Side-chain replacements in an antibody Fv against an ArsR-family regulator

The target is an ArsR-family transcriptional regulator containing a helix-turn-helix domain, from Halobacteria.

Target sequence (residues unprefixed): MMSLIGDTKLNILLRLREEPTHGYELAQELNISSGYVYQHLDELQEEGMIAVEESESEGRQRTFYRLTENGEMLLEALGE

Starting Fv (H: heavy, L: light, each chain numbered sequentially): VH: QITLKESGPTLVKPTQTLTLTCTFSGFSLSTPFVGVSWIRQPPGKALEWLALIYYNGSDDNNPSLKSRLTVTKDTSKNQVVLTMTNMDPVDTATYYCARLAGGNEFDYWGQGTLVTVSS VL: DIQMTQSPSSLSTSVGDRVTITCRASQGIFKMLAWYQQKPGKAPKLLIYEASNLESGVASRFSGSGSGTDFTFTISSLQPEDVATYFCQQAFGPPSTFGQGTKLEIK

Modelled complex:
């Protein structure tokens, strides 16, 4: 079955279920372009499935993404 | 303390192959999301990104030069090697290696090495 | 490739003046933009990452702002040691691309 939300968005949500992370890390781990990742992250954030926050990482202020309760519920509804 | 240093020939003849080594310390390419990049700057001109190799061995090359570039690493020696084939006088530039860590900006740079391509 | 258009190409001004340099990306890059300082004969030094965050150890007179396609770099009060060329870089992803630089001089 094809993913109801698209394979890339599904993979992003599944990865964020494991732990919050940065867009560049998502791009590297999922082996997809940074631009494609940030476009999907923007859409998922507008849908309320992920949230963005700033957090310190390696002495730098970085933008982190985390799964929201709505994002978790979406994964459960999709059978994940 | 994080440092990087470029080494290799400073004079190369047209058509020859350039091999440059970046030796670094204070960090490891075994650390997730760390990478080392090669960037050059022709005299008086803008920086041009050449190649990048990540901790996991994944690499990227500038598509305008991709057939000429090879980047490899030796994590145990803290080294990254750039090979560039068929050198031409327009390739005369200062060549830098630089680190990225958890982002796509370059936070530490080597001092650079000027490579002159001349008959 | 994402083109970075930087202006002005050169600037000559006085100690104590406010300096403004702009950078425009050919497509949206969110806040994924870095600024560098390069003094003659030296490697670039990272000043600002993610458009507005100061790298550790960088003087507070340096600042950056913007998102999307339009970015601004500012020196609030120019000091003699700030004579250098300044570059923007998109940090959106490979292939990395740089502005052509702004050469800053003191009158």
């Amino acid at each position: 079955m094809m993913s109801l939300i698209g394979d890339t968005k599904l993979n992003i949500l599944l990865r964020l279920r494991e732990e919050p992370t940065h867009g560049y890390e998502l791009a590297q781990e999922l082996n997809i372009s940074s631009g494609y990742v940030y476009q999907h992250l923007d859409e998922l954030q507008e849908e309320g499935m992920i949230a963005v926050e700033e957090s310190e990482s390696e002495g730098r202020q970085r933008t982190f993404y985390r799964l929201t309760e709505n994002g978790e519920m979406l994964l459960e509804a999709l059978g994940e | 303390q994080i440092t990087l240093k470029e080494s290799g020939p400073t004079l190369v003849k047209p058509t020859q192959t350039l091999t440059l080594t970046c030796t670094f310390s204070g960090f490891s390419l075994s650390t997730p999301f760390v990478g080392v990049s090669w960037i050059r700057q022709p005299p008086g001109k803008a920086l041009e990104w050449l190649a990048l190799i990540y901790y996991n061995g994944s690499d990227d090359n500038n598509p305008s030069l991709k057939s000429r570039l090879t980047v490899t690493k030796d994590t145990s020696k803290n080294q990254v090697v750039l090979t560039m084939t068929n050198m031409d006088p327009v390739d005369t530039a200062t060549y830098y290696c630089a680190r990225l860590a958890g982002g796509n900006e370059f936070d530490y740079w080597g001092q650079g090495t000027l490579v002159t391509v001349s008959s | 490739d994402i083109q970075m258009t930087q202006s002005p190409s050169s600037l000559s001004t006085s100690v104590g003046d406010r300096v403004t340099i702009t950078c425009r990306a050919s497509q949206g890059i969110f806040k994924m933009l870095a600024w560098y300082q390069q003094k003659p004969g030296k490697a670039p030094k990272l000043l600002i990452y993610e458009a507005s965050n100061l790298e550790s150890g960088v003087a507070s007179r340096f600042s950056g702002s913007g998102s999307g396609t339009d970015f601004t770099f500012t020196i609030s009060s120019l000091q003699p040691e700030d004579v250098a060329t300044y570059f923007c870089q998109q940090a959106f992803g490979p292939p990395s691309t740089f502005g052509q630089g702004t050469k800053l001089e003191i009158k």

All structures and outcomes here are predictions from a model, and none has been checked by experiment.

Step 1. What does H:G102I do in CDR-H3?

Result: The prediction is about level, so the starting design remains the baseline. H:Gly102 only grazes Tyr24 and Arg62, whereas isoleucine rests against Glu25 and Arg62. L:Met32 gains contact with Tyr24, but the backbone of H:Ala101 loses its hydrogen bond to Arg62, which may cancel the added packing.

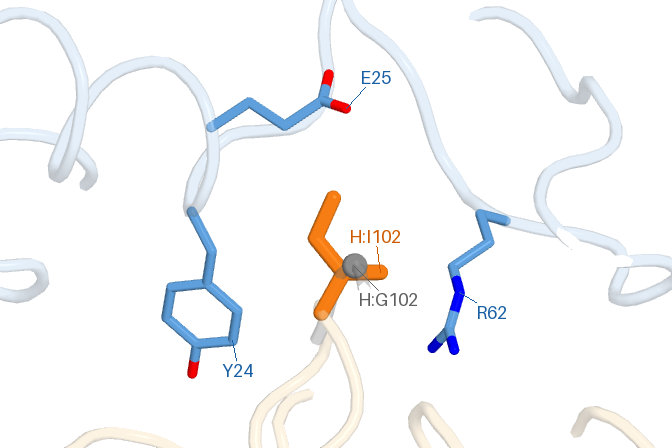
H:G102I with Tyr24, Glu25 and Arg62, showing the old residue in gray, the new in orange and the target's in blue. These views use one predicted model apiece and draw its polar contacts as dashes; some don't hold up in repeat predictions, and the text doesn't count them.

Step 2. How does L:F92K/L:G93L fare in CDR-L3?

Result: It comes out behind in the prediction. In the baseline, L:Phe92 lies against Gly35 and Tyr38 and hydrogen-bonds to Ser34 through its backbone, while L:Gly93 just brushes Ser34. The variant cannot be placed reliably on the target, and neither replacement can be blamed individually.

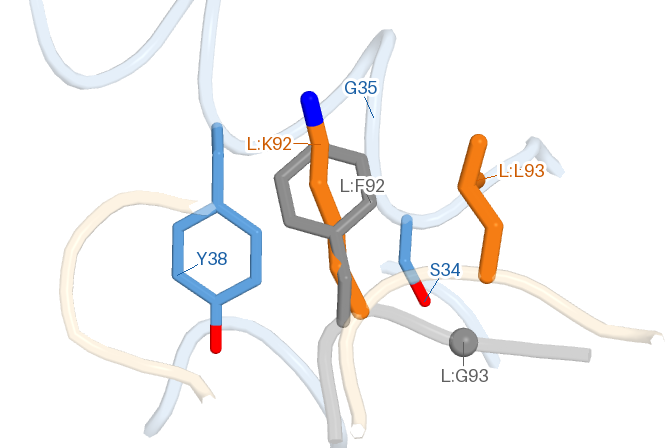
L:F92K/L:G93L laid onto the baseline pose, with Ser34, Gly35 and Tyr38.

Step 3. What happens with serine in CDR-H3, as H:G102S?

Result: This is a predicted loss. Glycine's light contact with Tyr24 and Arg62 gives way to an uncertain binding geometry. Since the larger isoleucine is tolerated, size alone is no explanation, and the contacts offer no other.

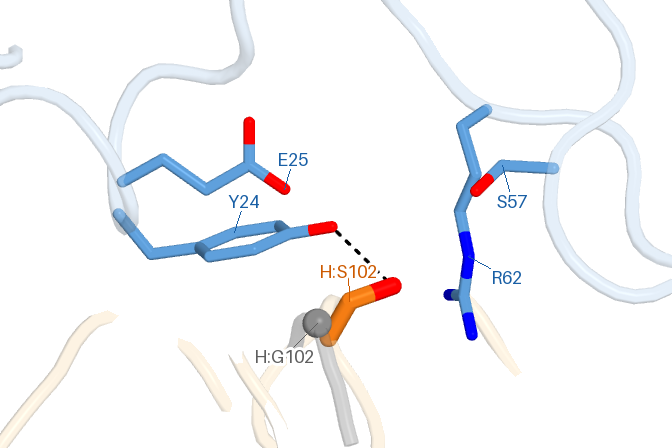
H:G102S with Tyr24, Glu25, Ser57 and Arg62.

Step 4. What follows from H:A101V, next door in CDR-H3?

Result: The variant falls behind in the prediction. H:Ala101 hydrogen-bonds to Arg62 through its backbone. Valine branches close to the main chain and might disturb that arrangement, but no dependable model of the complex is available to show it.

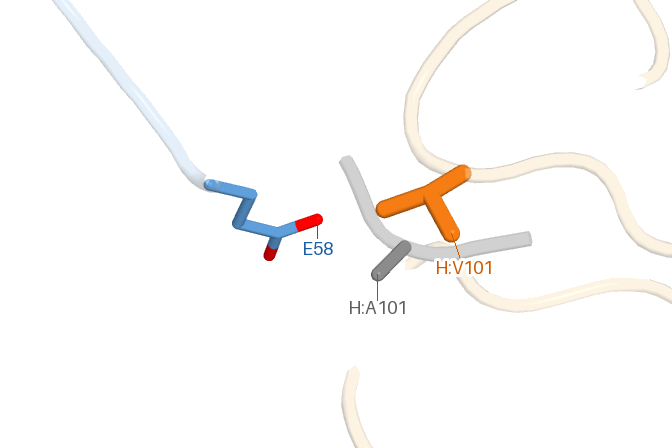
H:A101V with Glu58.

Step 5. How does L:E50D in CDR-L2 compare with the baseline?

Result: It brings a predicted loss. L:Glu50 forms a salt bridge with Arg62, while the variant's placement is unresolved. Aspartate keeps the charge but is one methylene shorter, so reach may matter here.

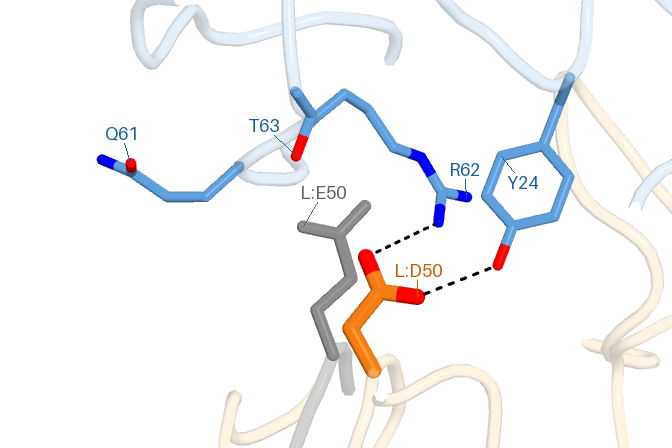
L:E50D with Tyr24, Gln61, Arg62 and Thr63.

Step 6. What is the effect of H:F33K in CDR-H1?

Result: There is little predicted change, and the baseline stays. H:Phe33 lies across Glu25, Gln28 and Glu29 on a target helix. Lysine contacts only Glu25, but makes a salt bridge with it. Elsewhere, hydrogen bonds appear from H:Tyr55 to Glu29 and from H:Asn104 to Tyr24, while L:Met32 leaves Tyr38. The polar gains seem to offset the lost packing.

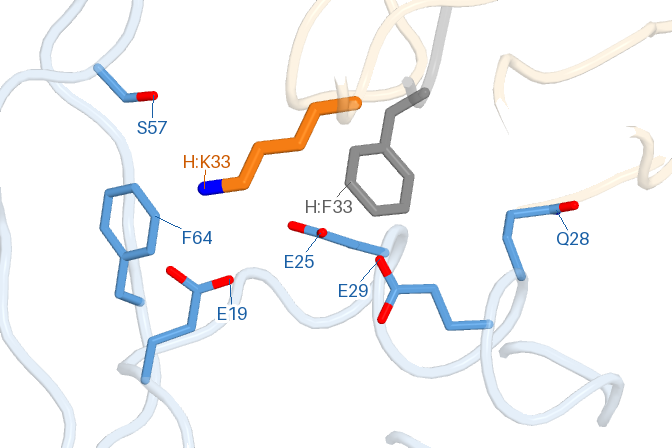
H:F33K with target residues including Glu25, Gln28 and Glu29.

Step 7. And what of a larger ring there, H:F33W?

Result: Tryptophan comes out behind in the prediction. Phenylalanine's fit against Glu25, Gln28 and Glu29 has no trustworthy counterpart in the variant. The rigid indole may be harder to accommodate than a phenyl ring or flexible lysine, though this is conjecture.

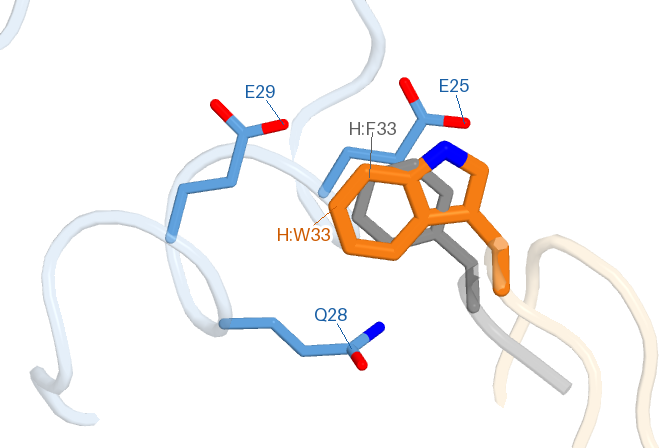
H:F33W with Glu25, Gln28 and Glu29.

Step 8. What does L:N53Y do in CDR-L2?

Result: It gives a large predicted gain and becomes the baseline. L:Asn53 makes only a hydrogen bond to the Gln61 backbone. Tyrosine spreads over Glu54, Gln61 and Arg62 and hydrogen-bonds to Glu54 and Thr63. A ring tipped with a hydroxyl probably suits these target strands because it can cover the hydrocarbon stems of long side chains while still meeting polar groups.

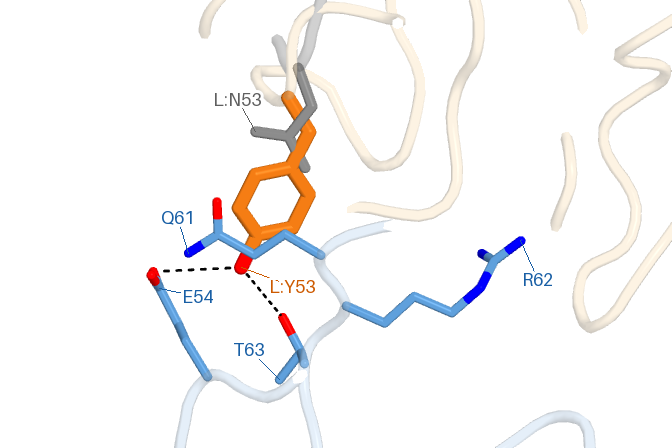
L:N53Y with Glu54, Gln61, Arg62 and Thr63.

Step 9. With L:Tyr53 in place, how does H:F33E fare in CDR-H1?

Result: The outcome is a predicted loss. In this baseline, H:Phe33 touches Tyr24 as well as Glu25, Gln28 and Glu29. Glutamate gives up that packing and sits near the like charges of Glu25 and Glu58. Repulsion would explain why it suffers where lysine holds level.

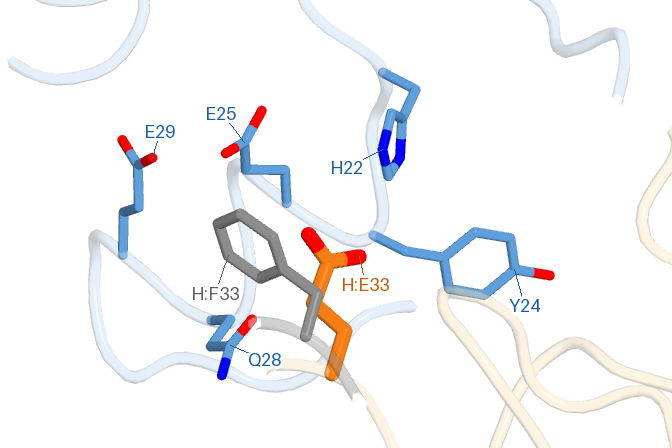
H:F33E with His22, Tyr24, Glu25, Gln28 and Glu29.

Step 10. What comes of H:T31R/H:L100W, in CDR-H1 and CDR-H3 respectively?

Result: The pair comes out far behind in the prediction. H:Thr31 scarcely reaches Glu58, and arginine makes a salt bridge there. However, H:Leu100 skims Tyr24, whereas tryptophan finds no stable contact. H:Phe33 also loses Tyr24, and H:Gly102 loses its backbone hydrogen bond to Arg62. The bulky tryptophan may displace CDR-H3, but neither replacement is tested alone.

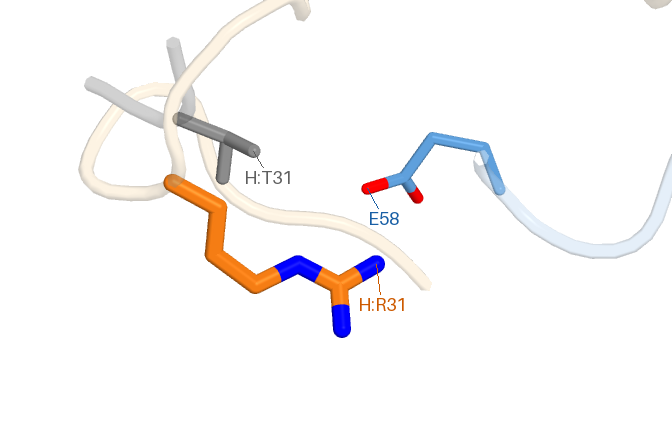
H:T31R with Glu58.

Step 11. What is the effect of L:G93D in CDR-L3?

Result: This is a predicted gain, and it is carried forward. Where glycine hardly meets Ser34, aspartate hydrogen-bonds to Ser33 and to the backbone of Ser34 and Gly35, and rests against Gly35. These residues lie at the start of a target helix, where exposed backbone NH groups typically welcome a carboxylate. The aspartate plausibly caps that helix.

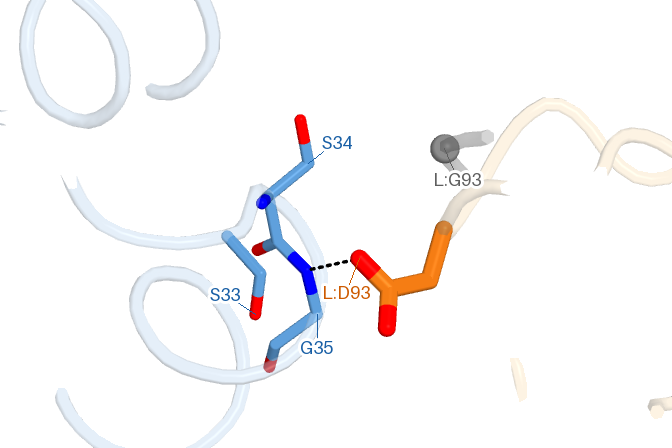
L:G93D with Ser33, Ser34 and Gly35.

Step 12. How does L:D93H compare at the same position?

Result: Histidine comes out behind in the prediction, so aspartate stays. Contact with Gly35 survives, but the hydrogen bonds to Ser33, Ser34 and Gly35 disappear. This suggests that aspartate's value lies in accepting hydrogen bonds more than in filling space.

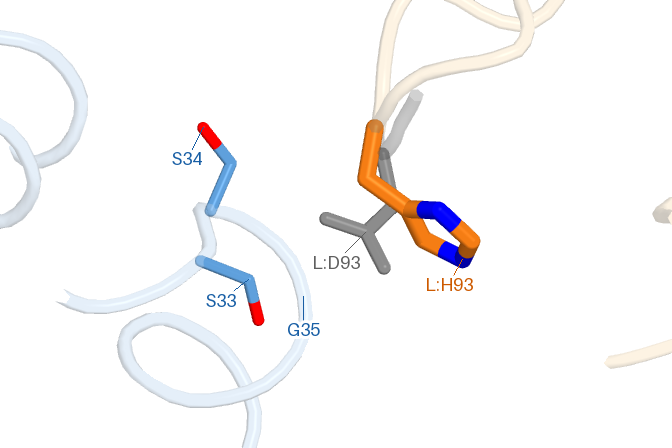
L:D93H with Ser33, Ser34 and Gly35.

Step 13. What does H:G102Y do in CDR-H3?

Result: It causes a large predicted loss. Tyrosine keeps the backbone hydrogen bond that glycine now makes to Arg62 and adds packing against Glu58 and Arg62, while L:Glu50 gains a hydrogen bond to His22. Yet H:Phe33 parts from Tyr24, and L:Tyr53 loses its hydrogen bond to Glu54. Making room for the ring may shift more valuable parts of the interface.

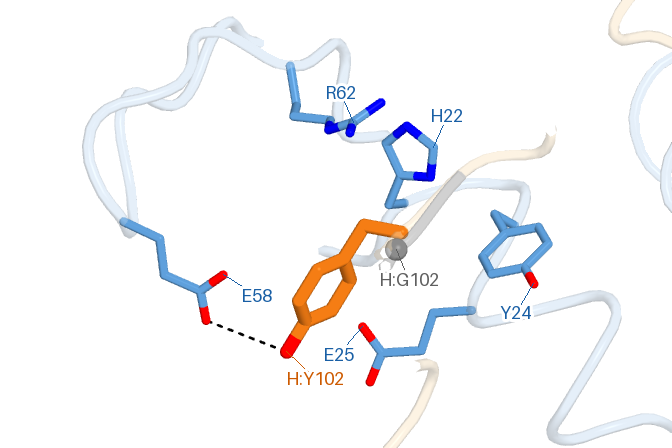
H:G102Y with His22, Tyr24, Glu25, Glu58 and Arg62.

Step 14. How does H:A101Q/L:F92L, spanning CDR-H3 and CDR-L3, fare?

Result: The pair comes out ahead in the prediction and joins the baseline. Glutamine retains alanine's backbone hydrogen bond to Arg62 and reaches Glu58. Leucine, like phenylalanine, sits against Gly35 and Tyr38, but also touches Ser34, and its backbone hydrogen bond moves there from Gly35. The packing of L:Asp93 shifts from Gly35 to Ser33 and Ser34, while H:Leu100 loses contact with Tyr24 and H:Asn104 loses a hydrogen bond to Ser34. This step alone cannot divide the credit.

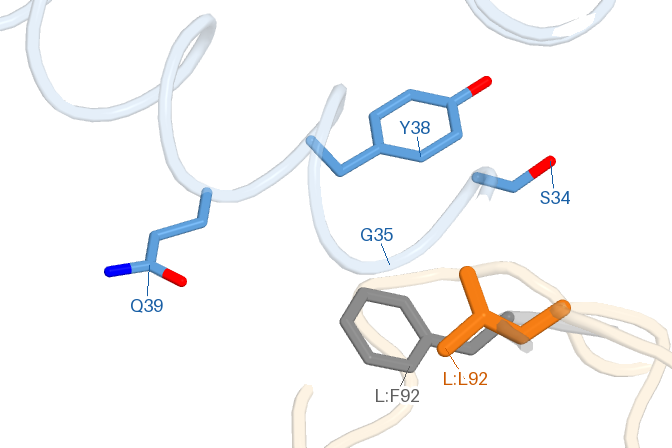
L:F92L with Ser34, Gly35, Tyr38 and Gln39.

Step 15. What happens when H:Q101A restores alanine in CDR-H3?

Result: The prediction is essentially unchanged, and the baseline keeps glutamine. Alanine drops the Glu58 contact but preserves the backbone bond to Arg62. Meanwhile, L:Glu50 settles against Arg62 and L:Tyr53 hydrogen-bonds to the Thr63 backbone. Glutamine thus appears dispensable, pointing to L:F92L as the main source of the preceding gain, perhaps through a closer fit at the start of the helix.

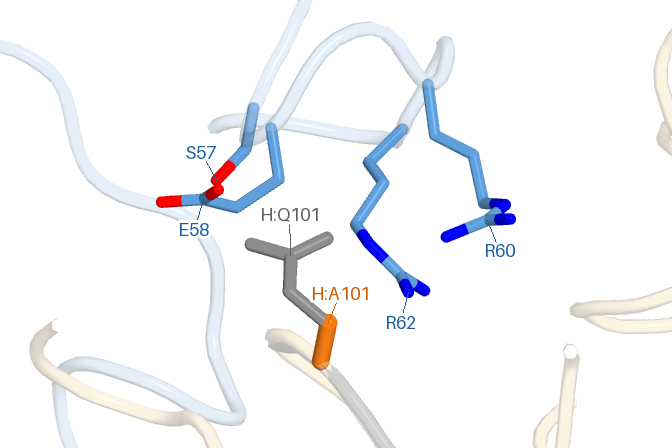
H:Q101A with Ser57, Glu58, Arg60 and Arg62.

Step 16. What follows from L:F30I in CDR-L1?

Result: A predicted loss follows. L:Phe30 stretches along a target helix over Gly35, Tyr38, Gln39 and Asp42, whereas isoleucine reaches only Tyr38 and Asp42. L:Leu92 also loses its packing against Ser34, and L:Asp93 trades Ser33 for Gly35. The broad ring probably covers this surface better than a compact, branched side chain.

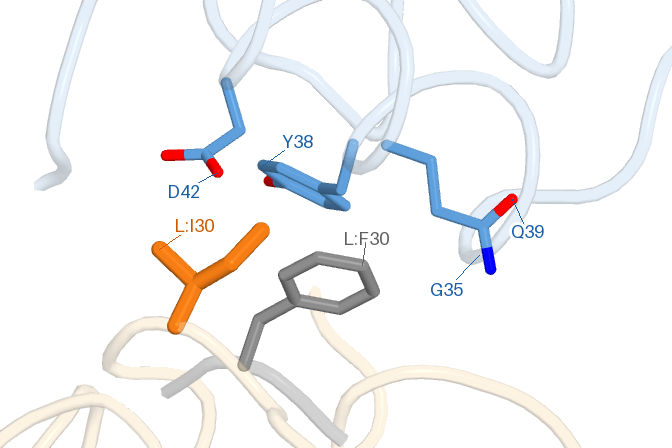
L:F30I with Gly35, Tyr38, Gln39 and Asp42.

The best design overall is that of step 14, which carries H:A101Q/L:N53Y/L:F92L/L:G93D. It comes out far ahead of the start in the prediction, and its interface is modelled with confidence.

Its sequence: VH: QITLKESGPTLVKPTQTLTLTCTFSGFSLSTPFVGVSWIRQPPGKALEWLALIYYNGSDDNNPSLKSRLTVTKDTSKNQVVLTMTNMDPVDTATYYCARLQGGNEFDYWGQGTLVTVSS VL: DIQMTQSPSSLSTSVGDRVTITCRASQGIFKMLAWYQQKPGKAPKLLIYEASYLESGVASRFSGSGSGTDFTFTISSLQPEDVATYFCQQALDPPSTFGQGTKLEIK

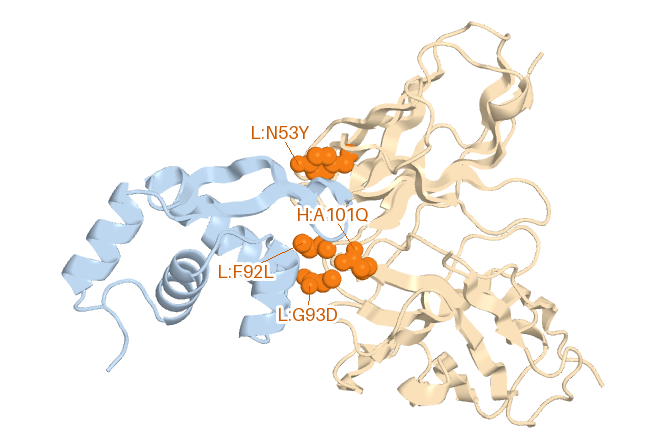
The whole final complex, with the target pale blue, the binder pale orange and side chains that differ from the start as orange spheres.

Along the target's strands, the predictions favor L:Tyr53, whose ring and hydroxyl bring the largest gain. Nearby, acidic side chains meet the target's arginines: H:Asp107 and L:Glu55 pair with Arg60, and H:Glu105 and L:Glu50 with Arg62. Of these, only L:Glu50 is varied, and the longer acid is preferred. The backbones of H:Gln101 and H:Gly102 also hold Arg62, with alanine serving about as well at H:101 and no tested replacement improving on glycine at H:102.

At the helix beginning with Ser34, the predictions favor a carboxylate at L:93, leucine at L:92 and an aromatic ring at L:30. Facing the acidic patch around Glu25, H:33 can offer either phenylalanine's packing or lysine's positive charge.

The predictions discourage glutamate or tryptophan at H:33, valine at H:101, serine or tyrosine at H:102, isoleucine at L:30 and histidine at L:93, as well as the pairs L:F92K/L:G93L and H:T31R/H:L100W. Both large predicted losses involve a bulky aromatic added to CDR-H3 and the separation of H:Phe33 from Tyr24, so a new contact is best judged together with whatever it displaces.